The target was a cyclic nucleotide-binding domain-containing protein from Actinomycetota.

Target sequence: MADSFFSMFTPAEIAKISAAGTRVTLPEGWAPIGERTAADKAYIILSGEVSVRQHGQEIARLGEGDIMGEAALVRRSLRTASIVALTPLELIHFTDAAIERLSIEMPSFHDALEAVARERFPSEPGDQ

Starting nanobody, numbered sequentially along its chain: QVQLQESGGGLVQAGGSLRLSCAASGSTVSDYFTTWYRQAPGKQREWVATMLHDGSAVYASSVEGRFTLSRDNAKNTVYLQMNSLKPEDTAVYYCNLQDFEDDYWGQGTQVTVSS

Backbone model:
């Protein structure tokens, strides 16, 4: 069981991943990702905590080193959950283009995204 | 072009209730996440509650059980019902609408809770 998304990578890989995004901060209570919206970005949490919510219910919490917004990008589908900041957040923001480039240049990054998406959302829809 | 108007603030005794309104024009409020924040004198802005697209709400622990978000789509308005008010709830309350690329703020409404 991996402790975080970043724990799946070497320090050199983490440096490359971090350089592909932009550091941003978001206030507590902000909802950077909405259920049933188009996939166009992902975030990695540098500090803080978020609530992952589906159909009005919290289904998970994510913290330092975790990625969010990944499932919709991997599956080329609408967002499967909404995300609300429970604390102030420091994040790395990735465009969908940056995720595509990383996935091509670093196959281990793509494999890690698939693994996280499968673990969090194992039966989205029509998949066996 | 999007405008937000908060209302419903005022002076109230501890234990009392107020209902704040955030009326939107220039957009449909249900297309946004609606968030209430508050700021007391000399303190940092504090998150109060967020309404998601499906109308469900998430509350800060300091207000959970006392405050309730609701939405009236016909009036294009989000409400914050505040019950069991305490002096610690005294602040200017701000309504925020956000989507992925835009956010909009109202000018705020003062809530003062006397002991």
């Amino acid at each position: 069981m991996a402790d975080s998304f970043f724990s799946m990578f070497t320090p050199a890989e983490i440096a490359k991943i971090s350089a592909a995004g932009t550091r941003v901060t978001l206030p507590e209570g902000w909802a950077p990702i909405g259920e049933r919206t188009a996939a166009d970005k992902a975030y990695i949490i540098l500090s803080g905590e978020v609530s992952v919510r589906q159909h009005g219910q919290e289904i998970a919490r994510l913290g330092e080193g975790d990625i969010m917004g990944e499932a919709a990008l991997v599956r080329r589908s609408l967002r499967t959950a909404s995300i609300v900041a429970l604390t102030p957040l420091e994040l790395i923001h990735f465009t969908d283009a940056a995720i595509e480039r990383l996935s091509i240049e670093m196959p281990s990054f793509h494999d890690a995204l698939e693994a996280v998406a499968r673990e969090r959302f194992p039966s989205e829809p029509g998949d066996q | 072009q999007v405008q937000l108007q908060e209302s419903g603030g005022g002076l109230v005794q501890a234990g009392g209730s107020l209902r704040l309104s955030c009326a939107a024009s220039g957009s449909t409020v249900s297309d946004y996440f609606t968030t209430w924040y508050r700021q007391a004198p000399g303190k940092q802005r504090e998150w109060v509650a967020t309404m998601l697209h499906d109308g469900s709400a998430v509350y800060a622990s300091s207000v959970e059980g006392r405050f309730t978000l609701s939405r009236d789509n016909a009036k294009n308005t989000v409400y914050l019902q505040m019950n069991s008010l305490k002096p610690e709830d005294t602040a200017v309350y701000y309504c925020n609408l956000q989507d992925f690329e835009d956010d909009y703020w109202g000018q705020g409404t003062q809530v003062t809770v006397s002991s």

All structures and binding effects described here were computed rather than measured.

Round 1 made the mutation T35Q in the binder's CDR1. The starting design had no reliable docking geometry, so the threonine had no assignable contacts. Should the binder carry T35Q, the prediction ran, its affinity would rise. A defined complex appeared, with the glutamine hydrogen-bonded to the backbone of target G29. Its longer side chain probably reached a loop that threonine could not. This design became the incumbent.

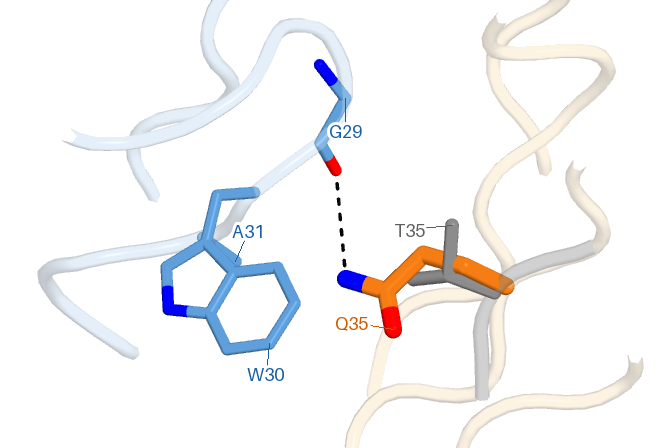
T35Q beside target G29, W30 and A31, with the old side chain gray, the new one orange and target residues blue. Here and below, any dashes link polar atoms that lie close in one sampled model; a bond that most other predictions lack is treated as absent in the text.

Round 2 tried Q35N, shortening the side chain that bonded to target G29. Versus the incumbent, it was predicted to bind far worse, and no dependable pose remained. Asparagine offers the same amide on an arm one carbon shorter, so reach again seemed to matter.

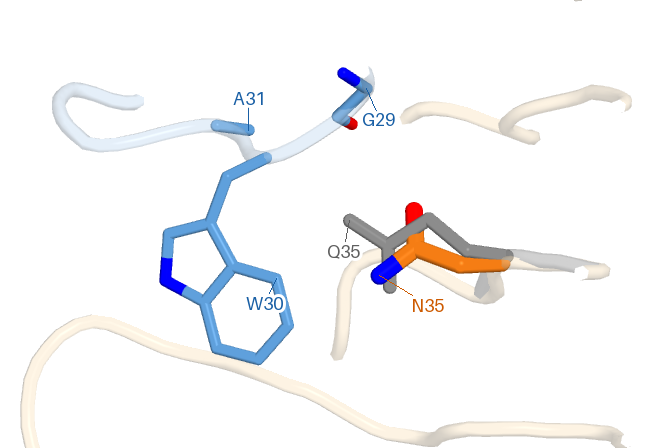
Q35N, laid onto the earlier pose, with target G29, W30 and A31.

Round 3 combined F33Y, T50A, L52S and S56K. Binder F33 had rested on target A31 and G34. In CDR2, T50 had hydrogen-bonded to the target's G29 backbone, L52 had met target R53 and S82, and S56 had grazed target G56. The set was expected to weaken binding greatly. The binder could no longer be placed with confidence, perhaps because it had given up both a hydrogen bond and hydrophobic bulk.

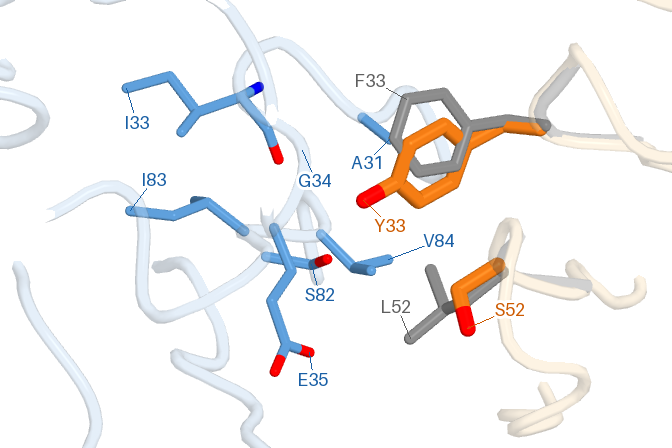
F33Y and L52S, laid onto the earlier pose, with target residues including A31, G34 and S82.

Round 4 introduced Q98M in CDR3, where glutamine had lain against target W30 and A31 and hydrogen-bonded to the latter's backbone. Should the binder carry methionine there, its predicted affinity would fall steeply. No convincing complex emerged. Methionine is similar in size but lacks the amide, which suggested that filling the space was not enough.

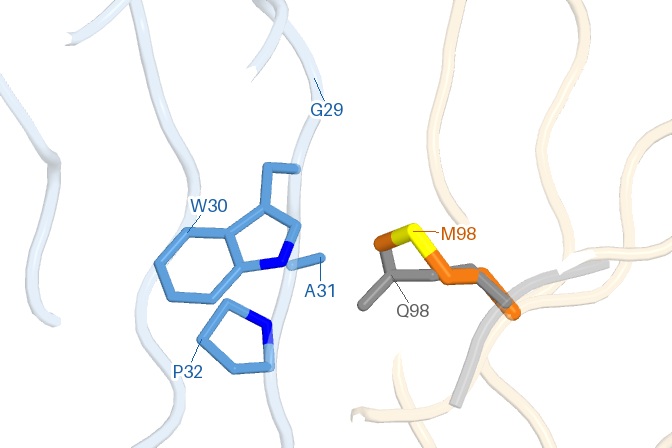
Q98M with target G29, W30, A31 and P32.

Round 5 made Q35Y, Q98W, F100I and D103W. The two glutamines had bonded to the target backbone, while binder F100 had contacted target P32, I33 and T37, and binder D103 had touched target W30. Against the incumbent, modelled binding was far worse, with no settled pose. Bulky rings probably could not replace the amides, although no single mutation could be blamed.

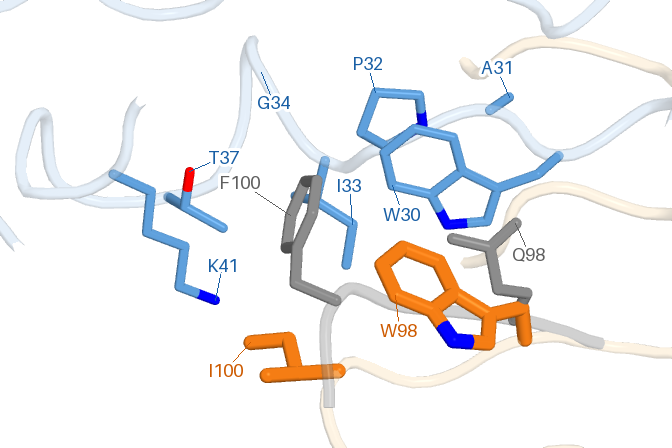
F100I and Q98W with target residues including W30, A31, P32 and T37.

Round 6 tested F33P, removing the ring that lay on target A31 and G34. It was expected to improve binding, and it joined T35Q in the incumbent. Proline kept the A31 contact, and binder Q35 now also pressed against target W30, although binder L52 lost target R53 and binder F100 lost target I33. The compact, rigid proline may have helped CDR1 settle against the target loop.

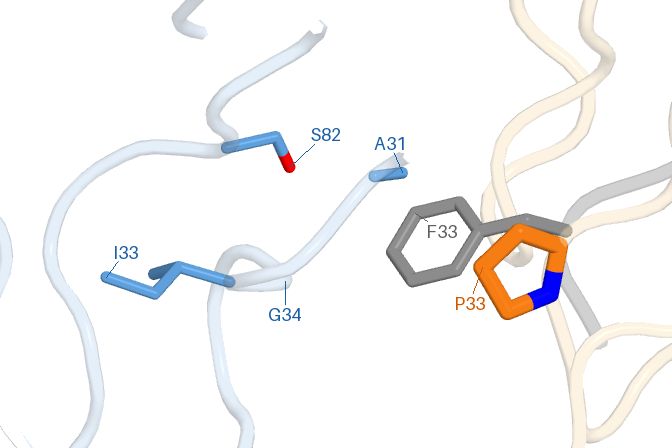
F33P with target A31, I33, G34 and S82.

Round 7 brought together Q35G, S56W, V58Q and Q98N. Both glutamines had held the target's G29–A31 stretch, binder S56 had brushed target G56, and binder V58 had leaned on target R53 and V84. Should the binder carry all four, its computed affinity would drop sharply. Its placement became uncertain, plausibly because one anchoring side chain was removed and the other shortened.

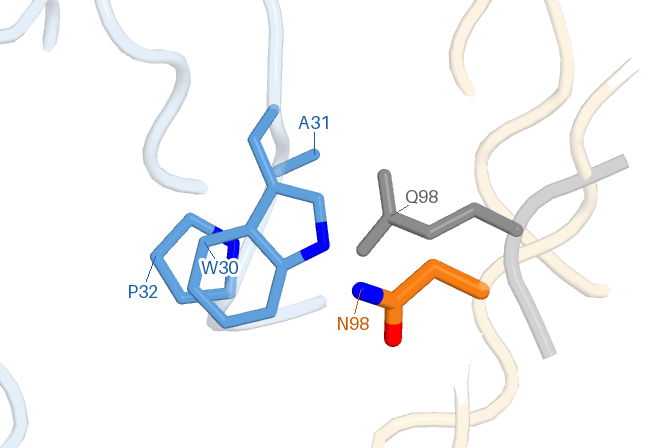
Q98N with target W30, A31 and P32.

Round 8 tried T50I, L52S, A57I and F100Y. Binder T50 had bonded to target G29 and binder L52 had contacted target V84, while the alanine and phenylalanine had only skimmed target R53 and K41, respectively. Compared with the incumbent, the variant was predicted to bind far worse. It lacked a reliable pose despite keeping both glutamines, possibly because they needed support from CDR2.

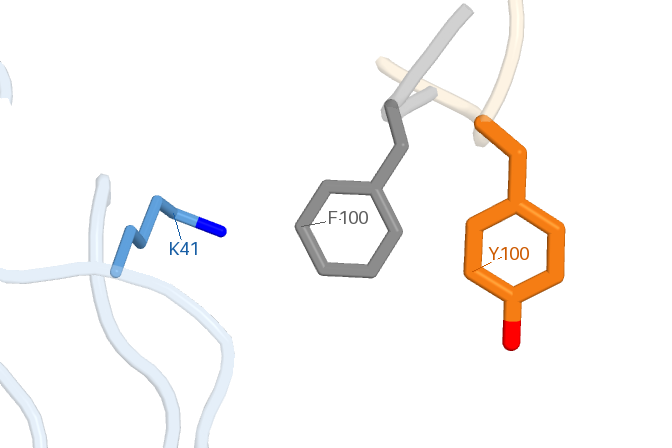
F100Y, laid onto the earlier pose, with target K41.

Round 9 combined D54S, Q98Y, F100V and D103G. Binder D54 had sat near the similarly charged target E35, Q98 had held target W30 and A31, F100 had grazed target K41, and D103 had touched target W30. These mutations were expected to weaken binding severely. The serine brushed target R36, and the valine and glycine found no steady partner. Tyrosine still met target W30, but the hydrogen bonds from binder positions 98 and 35 both vanished, likely outweighing any relief of charge repulsion.

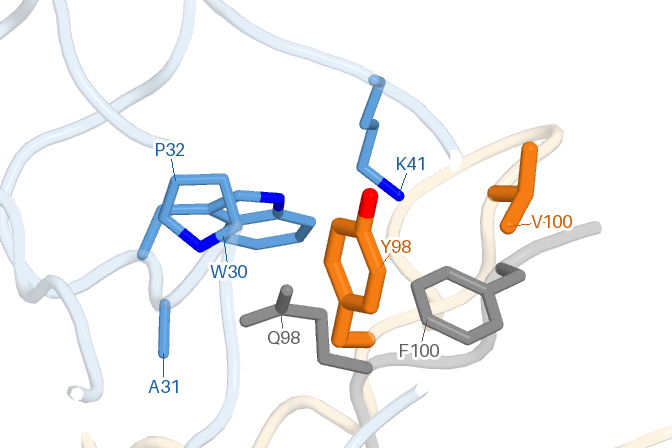
Q98Y and F100V with target W30, A31, P32 and K41.

Round 10 made P33R, L52I, V58A and D103Y. The proline had touched target A31, the leucine target V84, the valine target R53 and V84, and the aspartate target W30. Should the binder carry this set, its modelled affinity would plunge. No trustworthy pose was found. Crowding at the target loop or thinner packing at target V84 might have been responsible.

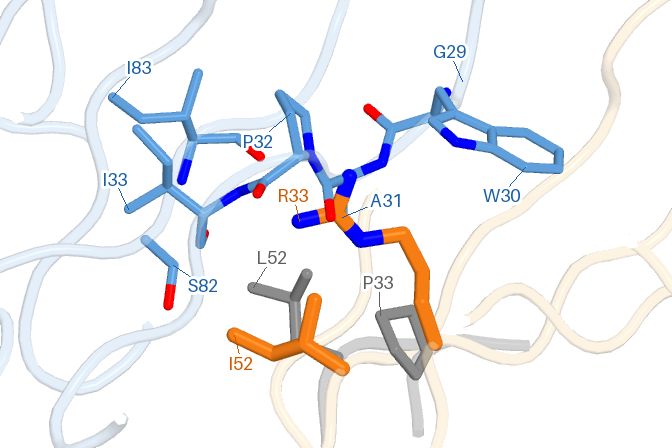
P33R and L52I, laid onto the earlier pose, with target residues including W30, A31 and S82.

Round 11 tested D103G alone, deleting a side chain that rested on target W30. Versus the incumbent, it was predicted to bind about equally well, and it was not kept. Glycine scarcely reached the tryptophan, but binder F100 gained a backbone hydrogen bond to it and binder E101 met target L26. Gains and losses apparently cancelled.

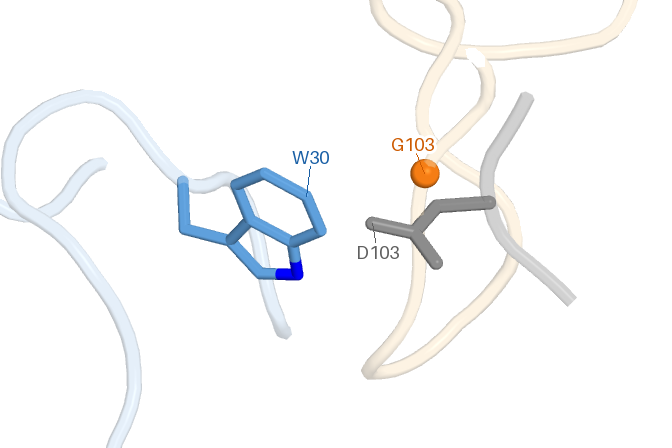
D103G with target W30.

Round 12 combined H53R, N96V, F100G and D103G. Binder H53 had hydrogen-bonded to the target's E35 backbone and contacted its T37, binder N96 and D103 had touched target W30, and binder F100 had grazed target K41. The combination was expected to improve binding, and all four entered the incumbent. The arginine only brushed target E35 and R36. Binder V96 lay against target W30, G100 made a backbone hydrogen bond to it, and G103 skimmed it. Binder E101 now contacted target L26 and hydrogen-bonded to target Y43. Valine may have suited the tryptophan's nonpolar ring while the glycines let CDR3 bend closer, but the gain could be credited only to the group.

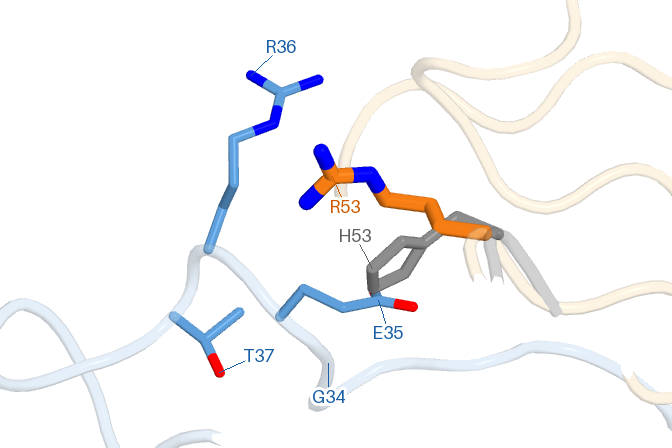
H53R with target G34, E35, R36 and T37.

Round 13 tried R53I in the binder, replacing the arginine that lightly touched target E35 and R36. Should the binder carry isoleucine, its predicted affinity would hold roughly steady, so the incumbent stayed. Isoleucine made no lasting contact, implying that arginine had contributed little.

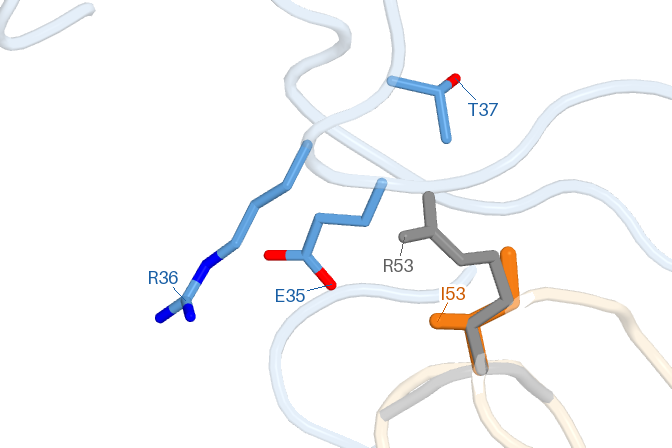
R53I with target E35, R36 and T37.

Round 14 made Y32D at a CDR1 position with no steady target partner. Relative to the incumbent, computed binding was about the same, and tyrosine was retained. Aspartate found no partner either, so the position probably lay outside the working interface.

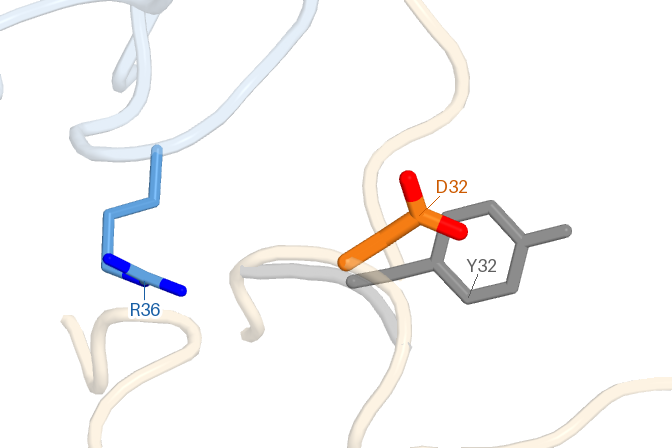
Y32D with target R36.

Round 15 tested R53Q, again replacing the binder arginine beside target E35 and R36. It was expected to leave binding essentially as it was, and was not adopted. Glutamine grazed target G34 and T37, while binder Y37 lost its packing against target E28. The position seemed peripheral enough to tolerate varied chemistry.

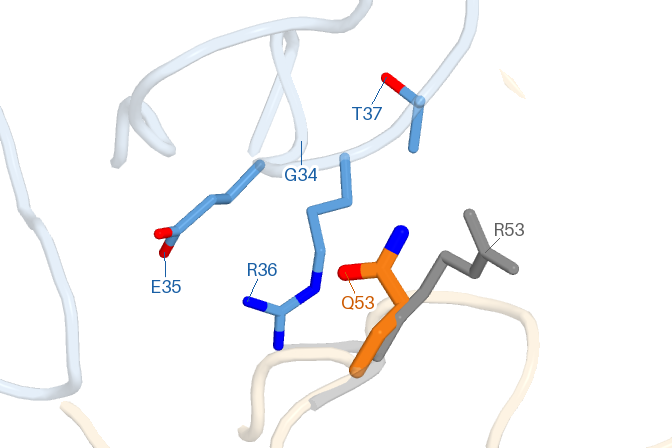
R53Q with target G34, E35, R36 and T37.

Round 16 introduced Q98L where glutamine had contacted target W30 and bonded to the target's A31 backbone. Should the binder carry leucine, its predicted affinity would fall drastically. As with methionine, no credible pose survived, strengthening the inference that the hydrogen bond was needed.

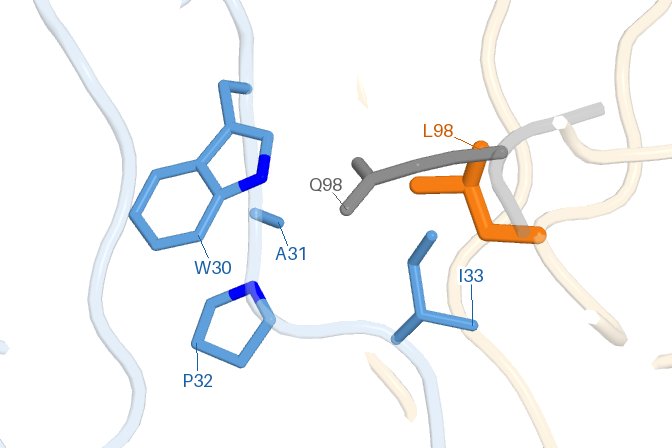
Q98L with target W30, A31, P32 and I33.

Round 17 tried P33K, replacing the proline that sat against target A31. Versus the incumbent, it was predicted to bind far worse. Lysine kept that contact and even added a hydrogen bond to the alanine's backbone, so the contacts did not explain the result. Losing proline's rigidity was one possible cause.

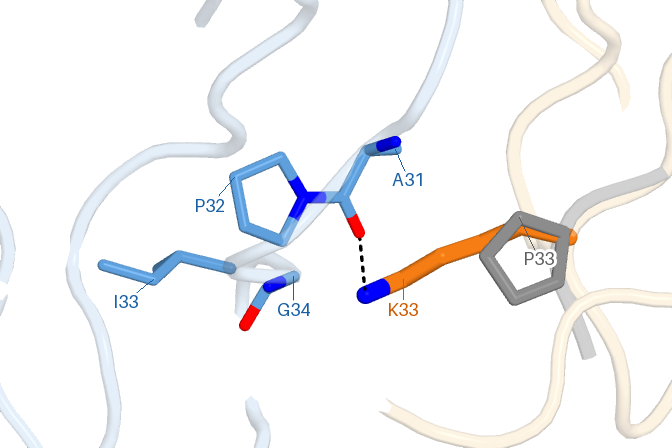
P33K with target A31, P32, I33 and G34.

The best design came from round 12. It carried F33P, T35Q, H53R, N96V, F100G and D103G, and was predicted to bind far better than the start, with a confidently modelled interface.

Final sequence: QVQLQESGGGLVQAGGSLRLSCAASGSTVSDYPTQWYRQAPGKQREWVATMLRDGSAVYASSVEGRFTLSRDNAKNTVYLQMNSLKPEDTAVYYCVLQDGEDGYWGQGTQVTVSS

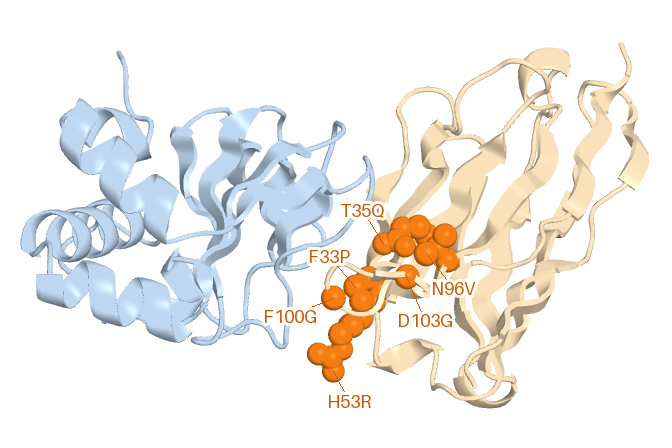
The final complex, with the target pale blue, the binder pale orange and side chains that differ from the start as orange spheres.

The predictions favored a binder that gripped the target's E28–A31 loop by hydrogen-bonding to its backbone and packing around its W30. The clearest preferences were for glutamine at binder positions 35 and 98, apparently for both reach and amide chemistry, and for compact proline at 33. Evidence from grouped mutations alone supported a hydroxyl at 50, aliphatic side chains at 52 and 58 against target V84, and valine at 96 with glycines at 100 and 103. Binder Y37 and W47 also lined the loop and E101 reached target L26 and Y43, though none was varied. Binder positions 32 and 53 looked tolerant. The changes to avoid were shortening either glutamine, exchanging them for hydrophobic or aromatic residues, and putting a long basic side chain at 33.